The target was the imidazole glycerol phosphate synthase subunit HisF protein from Pseudomonadota.

Target sequence: MTTPRELVNSFYESIIKGDMELYQSIIHDDYEVSVPANRGVLSGTYGREKVLNEVFPTVVGKLNLEDFTFCKNFKIMCEDENWIVVICEAEGTSISGERYDQTYAHLFSFQDEKIRRLIEFQDTALADRALWGNDTPFVEPDKPFTY

Starting minibinder: GMSPSKKTILESLIKLLGKLEEAEEKADERMEKNSSDDEDSEETAKMKKMRLRLKRGRLMVEYMILNMLEAELEQ

Structure prediction before any mutation:
Amino acid sequence: MTTPRELVNSFYESIIKGDMELYQSIIHDDYEVSVPANRGVLSGTYGREKVLNEVFPTVVGKLNLEDFTFCKNFKIMCEDENWIVVICEAEGTSISGERYDQTYAHLFSFQDEKIRRLIEFQDTALADRALWGNDTPFVEPDKPFTY
Amino acid sequence: GMSPSKKTILESLIKLLGKLEEAEEKADERMEKNSSDDEDSEETAKMKKMRLRLKRGRLMVEYMILNMLEAELEQ
């Protein structure tokens, strides 16, 4: 029996360790990541395949991985039977040399003892300036964001 | 075929992989240089953390490249 809190801890462990086998083991077959930004490189809802093959690689390809820490801190702010809400801090530089000290709000939902959805809020002005710049192609979502 | 955006991502990842492999080699050389004198030093702890971070980054990037190539083979 894997609990929602255990799934959230494993999510951050997998990214901190670069353990993509663990990451895939804790996400649902119908896993979705939503970025509720109106415009930008990431905007809308992305299914499991696009997350693994386009979204995650697009972000990682812009980070200076020698310096970047995805999750230096995270804290579960609240939870109920359906959702866990987390504030997570990252720090480091992008490949542009700019500081990318991002703060995320992550909303996790669960199904079948897996993470079913992640809604990711962030400082989009920082992302546009420091991470994406002018030359990162739009990643077309599978569908618009809905909550 | 591979879309322009996927091609750009893949090229960036391949370049990043090369940088991570080179940095990992340099970190290995530094660990070997310091192995006997200061095993509990603050500097040794920093090198161990850096080596672990580089290995984790390399594995993650290799996984992403593999997944993108497999998807391309399926067309």

Nobody measured binding here; every structure and effect described came from a structure prediction model.

## Round 1: L13Y/R53F

L13Y/R53F scored below the starting design, which served as the first template (the best design so far). The mutations put aromatic rings at binder position 13 in helix 1 and position 53 in helix 2. Neither design had a reliable placement on the target, so there were no contacts to explain the drop.

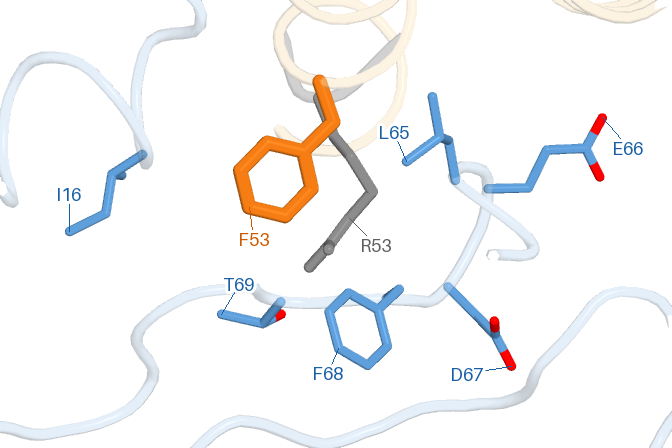
R53F near target I16 and L65 to T69, with the old side chain in gray, the new one in orange and target residues in blue. These views use one predicted model apiece and draw its polar contacts as dashes; the discussion ignores those that don't recur across predictions.

## Round 2: L13K/Y63F

With L13K/Y63F, predicted affinity decreased. A hydrophobic side chain in helix 1 became positively charged, and the tyrosine in helix 2 lost its hydroxyl. The binding mode remained uncertain, and the cost could not be assigned to either mutation.

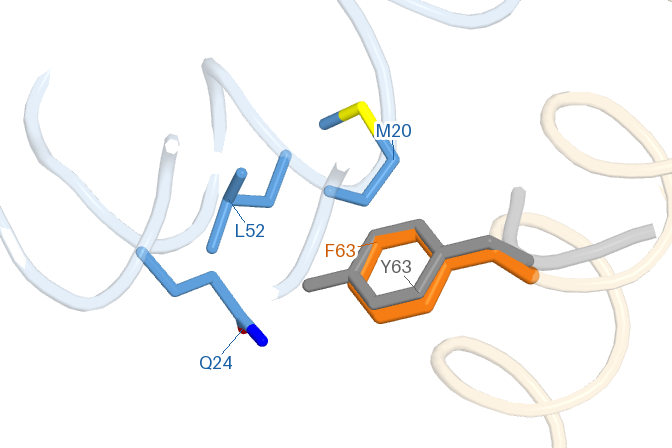
Y63F with target M20, Q24 and L52.

## Round 3: L16F/R53K/R56L/N67E

Predicted binding was weaker for L16F/R53K/R56L/N67E than for the template. Helix 1 gained a phenylalanine, while helix 2 traded two arginines for lysine and leucine and picked up a glutamate. That made the binder less positive, but without a trustworthy pose there was no telling whether charge mattered.

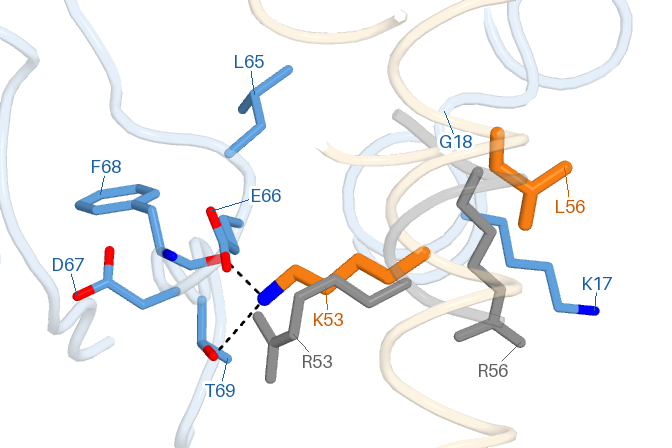
R53K and R56L alongside target K17, G18 and L65 to T69.

## Round 4: I9H/R53Q

I9H/R53Q also scored below the template. It replaced a branched hydrophobic residue in helix 1 with a polar ring and removed the charge at binder position 53. The model again could not place the binder convincingly, leaving the result unexplained.

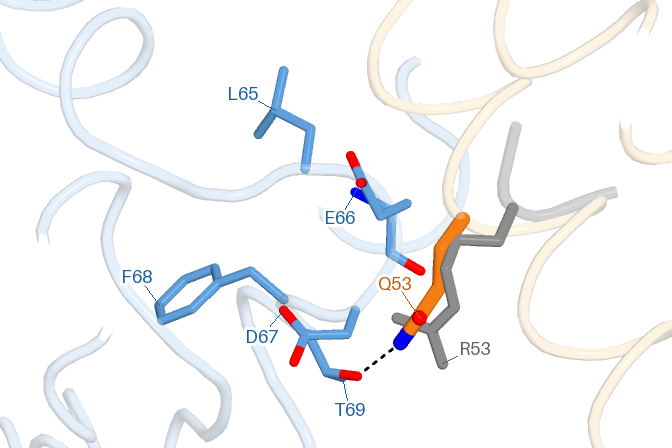
R53Q beside the target stretch from L65 to T69.

## Round 5: R53W/M60G/Y63V/M68G

For R53W/M60G/Y63V/M68G, predicted affinity was lower, and the starting design remained the template. All four mutations lay in helix 2. Glycines tend to destabilize helices, and three of the mutations removed side-chain bulk, either of which might have hurt. No dependable pose emerged to support those ideas.

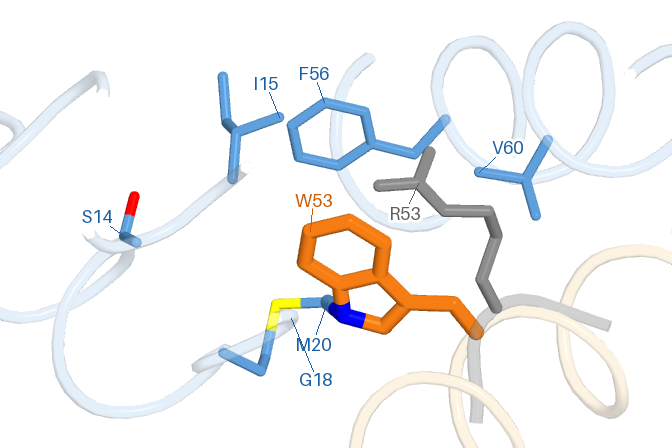
R53W with target S14, I15, G18, M20, F56 and V60, the old binder overlaid on the new pose.

## Round 6: Y63W

Y63W produced a large increase in predicted affinity and became the template. Where the tyrosine version had no settled position, binder W63 in helix 2 rested against target M20, Q24 and L52.

Tryptophan offers a broader ring surface than tyrosine, and it probably covered the methionine and leucine well enough to anchor the helix. Because this was a single mutation, the gain belonged to it. The smaller phenylalanine and valine had not given a defined pose at this position, which fitted that reading, although both had come with other mutations.

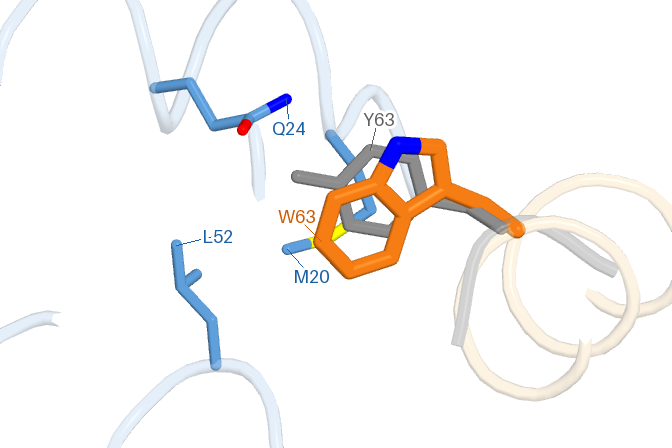
Y63W with target M20, Q24 and L52.

## Round 7: S5T/K6S/I9L/L20F

Predicted binding became much weaker with S5T/K6S/I9L/L20F. All four helix 1 residues had touched the target in the template: S5 at P137, K6 at E54, I9 at P57 and T58, and L20 at L65. After the mutations, the model could no longer place the binder reliably.

Serine may have been too short to reach target E54, or phenylalanine too bulky beside target L65, but nothing separated these possibilities. W63 was evidently not enough to hold the pose when this side of helix 1 was altered.

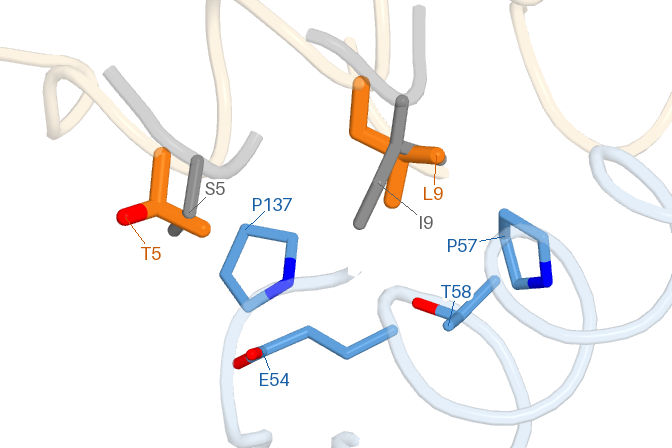
I9L and S5T with target E54, P57, T58 and P137.

## Round 8: R53E

The charge reversal R53E scored below the template. Binder R53 had lain against target E66 and hydrogen bonded to the backbone of target F68, whereas the glutamate made no lasting contact. Binder M60 also lost touch with target L65.

This target loop carries the acidic E66 and D67, so a negative side chain was probably repelled. Glutamate also cannot donate a hydrogen bond as arginine does.

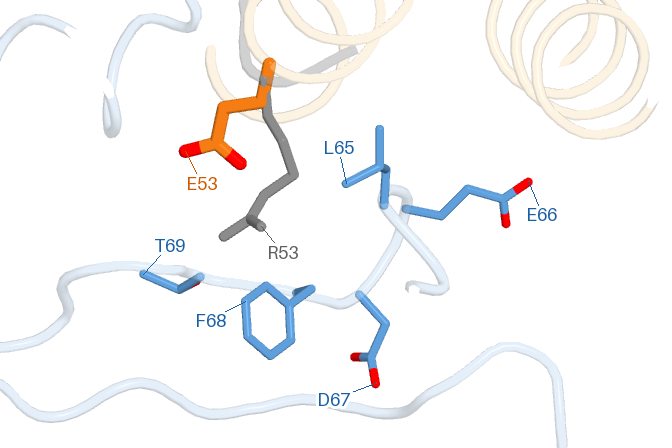
R53E next to the target loop from L65 to T69.

## Round 9: M64F/M68I

Predicted affinity increased with M64F/M68I, and both helix 2 mutations were carried forward. Binder M64 had contacted target F56, P57 and V60; F64 kept these and also reached M20. At position 68, isoleucine retained the contact with target P57 and added N53. Elsewhere, binder I9 gained target E54, while binder S5, L13 and M60 lost their contacts with P137, P57 and L65, respectively.

A rigid aromatic ring plausibly filled this hydrophobic patch better than a flexible methionine, and it now shared target M20 with W63. The two mutations were not tried separately, however.

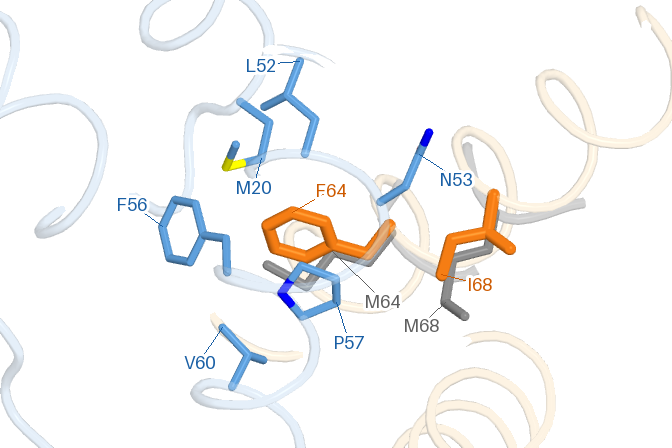
M64F and M68I with target M20, L52, N53, F56, P57 and V60.

## Round 10: L13Q/A71T

L13Q/A71T scored above the template and replaced it. Binder L13 had only grazed target P57, V60 and G61, but Q13 sat against P57 and hydrogen bonded to its backbone. Near the end of helix 2, A71 had just brushed target N53, while T71 made contact with E49. Binder K6 also formed a salt bridge with target E49, though binder L16 lost target L65 and binder I68 lost target P57.

Proline has no backbone NH, so the glutamine amide presumably donated its hydrogen bond to the P57 carbonyl, something leucine cannot do. Threonine offered more reach than alanine in polar surroundings. Either could have contributed to the gain.

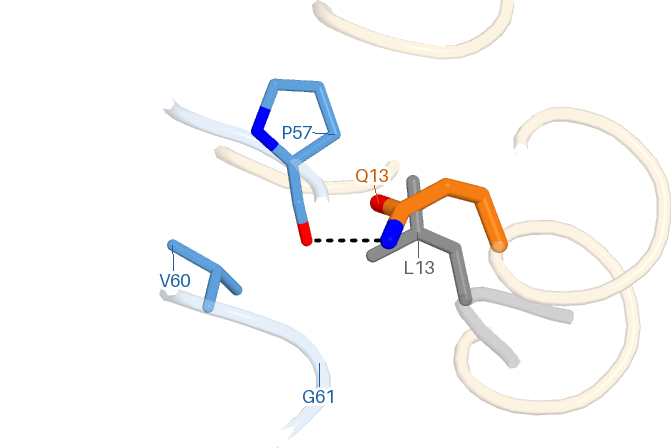
L13Q with target P57, V60 and G61.

## Round 11: K6R/M50I/R53N/R56N

With K6R/M50I/R53N/R56N, predicted binding was stronger, and all four mutations entered the template. In helix 1, K6 had paired with target E49. R6 formed salt bridges with both E49 and E54 and lay against target N53, probably helped by its wider guanidinium group. In helix 2, I50 touched target E66 just as M50 had.

Binder R53 had contacted target E66 and D67 and hydrogen bonded to T69. The shorter asparagine stayed against E66 and bonded to its backbone. Binder R56 had touched target K17, G18 and F70 and bonded to the backbones of L65 and F68; N56 kept K17 and bonded to the backbone of I16 instead. Meanwhile, binder M60 exchanged target F70 for I15, and binder T71 gained a hydrogen bond to target N53.

The design thus improved despite giving up several loop contacts. No single mutation could be credited, but position 53 evidently did not require a positive charge in this setting.

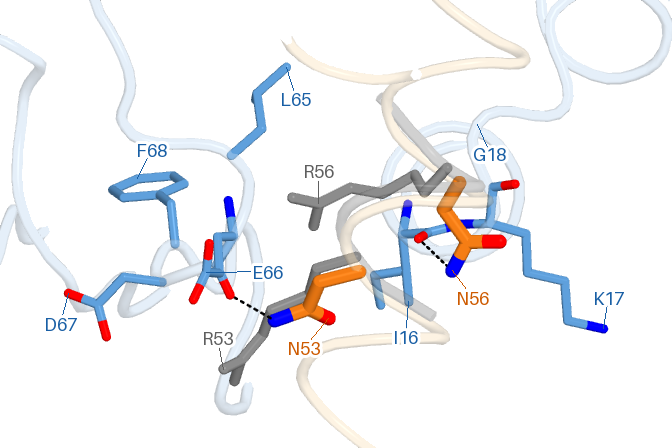
R56N and R53N with target I16, K17, G18 and L65 to F68.

## Round 12: S5T/A23R

S5T/A23R left predicted affinity about the same, and neither helix 1 mutation was kept. Binder position 5 only skimmed target E54, whether serine or threonine. A23 had made no consistent contact, while R23 formed a salt bridge with target E66.

An exposed ion pair competes with water and restricts a flexible side chain, which may explain why it brought no clear benefit. The result also suggested that S5T had not been the main problem in round 7.

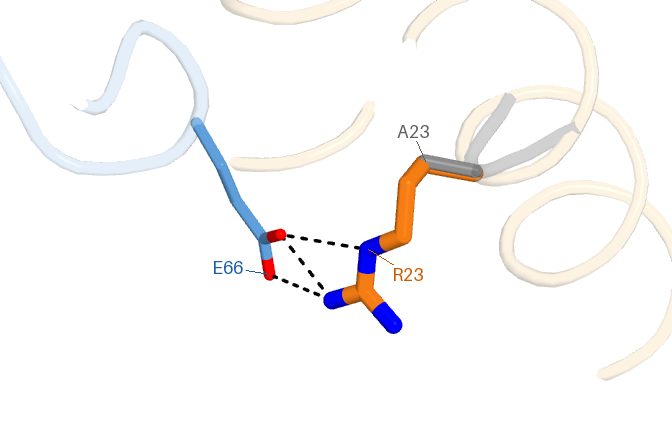
A23R with target E66.

## Round 13: N56R

The reversion N56R scored level with the template, so the asparagine stayed. Arginine kept the contact with target K17 but lost the hydrogen bond to the I16 backbone, and it did not recover its earlier loop contacts. That hydrogen bond therefore seemed dispensable, and R56N was probably not the main source of the gain in round 11.

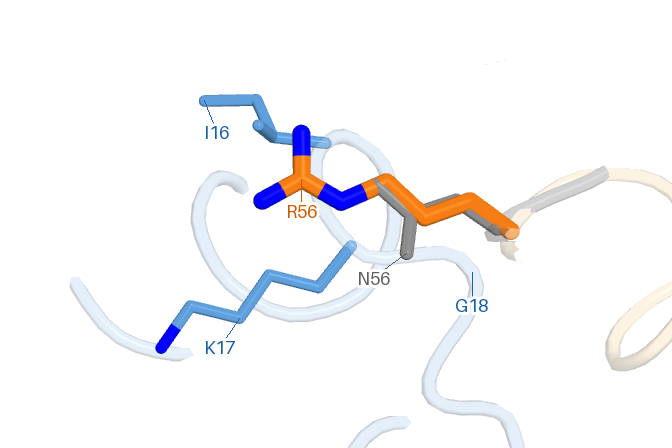
N56R with target I16, K17 and G18.

## Round 14: L66R

Predicted binding was essentially unchanged by L66R, which was not adopted. Binder L66 in helix 2 had no persistent contact with the target, and the arginine reached out to form a salt bridge with target E21. As in round 12, a new charge pair, probably at the wet edge of the interface, added little.

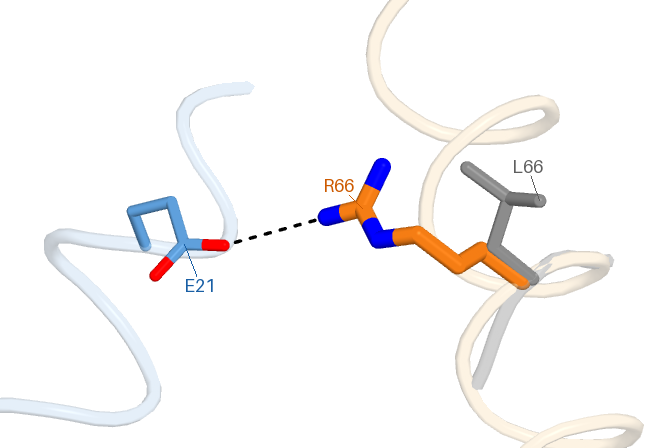
L66R with target E21.

## Round 15: E74A

E74A made no appreciable difference to predicted affinity, and the template was retained. Binder position 74 lay at the end of helix 2, where neither glutamate nor alanine engaged the target, so there was probably little to gain or lose.

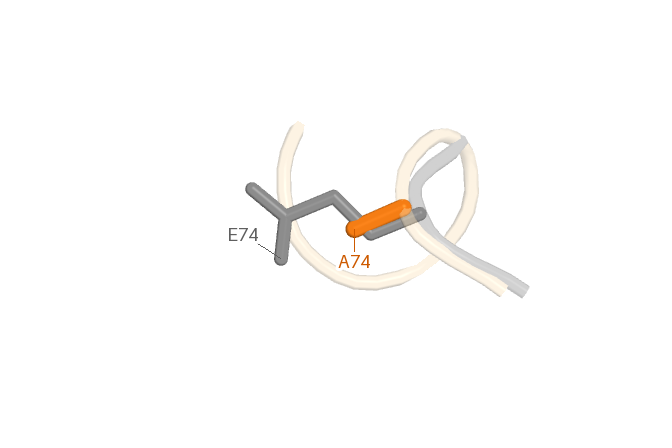
E74A, with no target residue close enough to be drawn.

## Round 16: L20K/N56F

Predicted affinity was far lower with L20K/N56F, and the pair was dropped. In the template, binder L20 had rested on target L65, and binder N56 had touched target K17 and bonded to the I16 backbone. The mutant had no reliable pose.

Lysine may have disrupted the leucine-to-leucine contact, or a rigid ring may not have fitted where asparagine and arginine both had. Both large losses involved replacing L20, which made it a suspect, but it was never mutated alone.

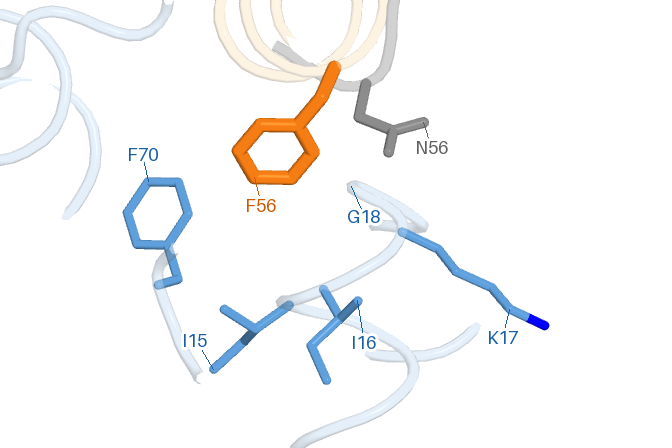
N56F with target I15, I16, K17, G18 and F70.

## The resulting design

The best design was the round 11 template, carrying K6R/L13Q/M50I/R53N/R56N/Y63W/M64F/M68I/A71T. It scored far above the starting design and had a confidently predicted interface.

Final sequence: GMSPSRKTILESQIKLLGKLEEAEEKADERMEKNSSDDEDSEETAKMKKIRLNLKNGRLMVEWFILNILETELEQ

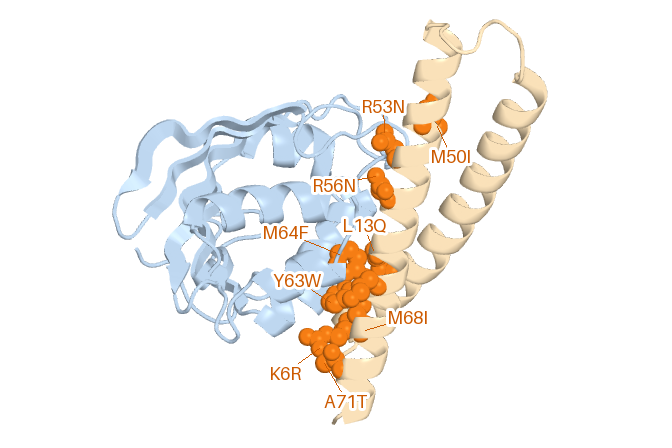
The final complex, with the target in pale blue, the binder in pale orange and side chains that differ from the start as orange spheres.

## What the target wants

The predictions favored a hydrophobic core on binder helix 2. W63 had the clearest support, finishing against target M20 and L52 with a hydrogen bond to E21. Beside it, F64 covered target M20, F56, P57 and V60, and M60 contacted target I15, G18, M20 and F56.

Around that core, the favored side chains were mostly polar, though they had arrived in groups: R6 for target E49 and E54, Q13 for the P57 backbone, and an asparagine at binder position 53 for the E66 backbone. Binder N67 and T71 hydrogen bonded to target N53, with I68 alongside. Aliphatic residues completed the contact surface, with binder I9 on target E54, L20 on target L65, and I50 and L54 on target E66. Position 56 accepted either asparagine or arginine.

The predictions argued against an acidic residue at binder position 53 and, less conclusively, against replacing L20 or putting an aromatic ring at position 56. Extra salt bridges from positions 23 and 66, and trimming the side chain at position 74, offered no predicted advantage.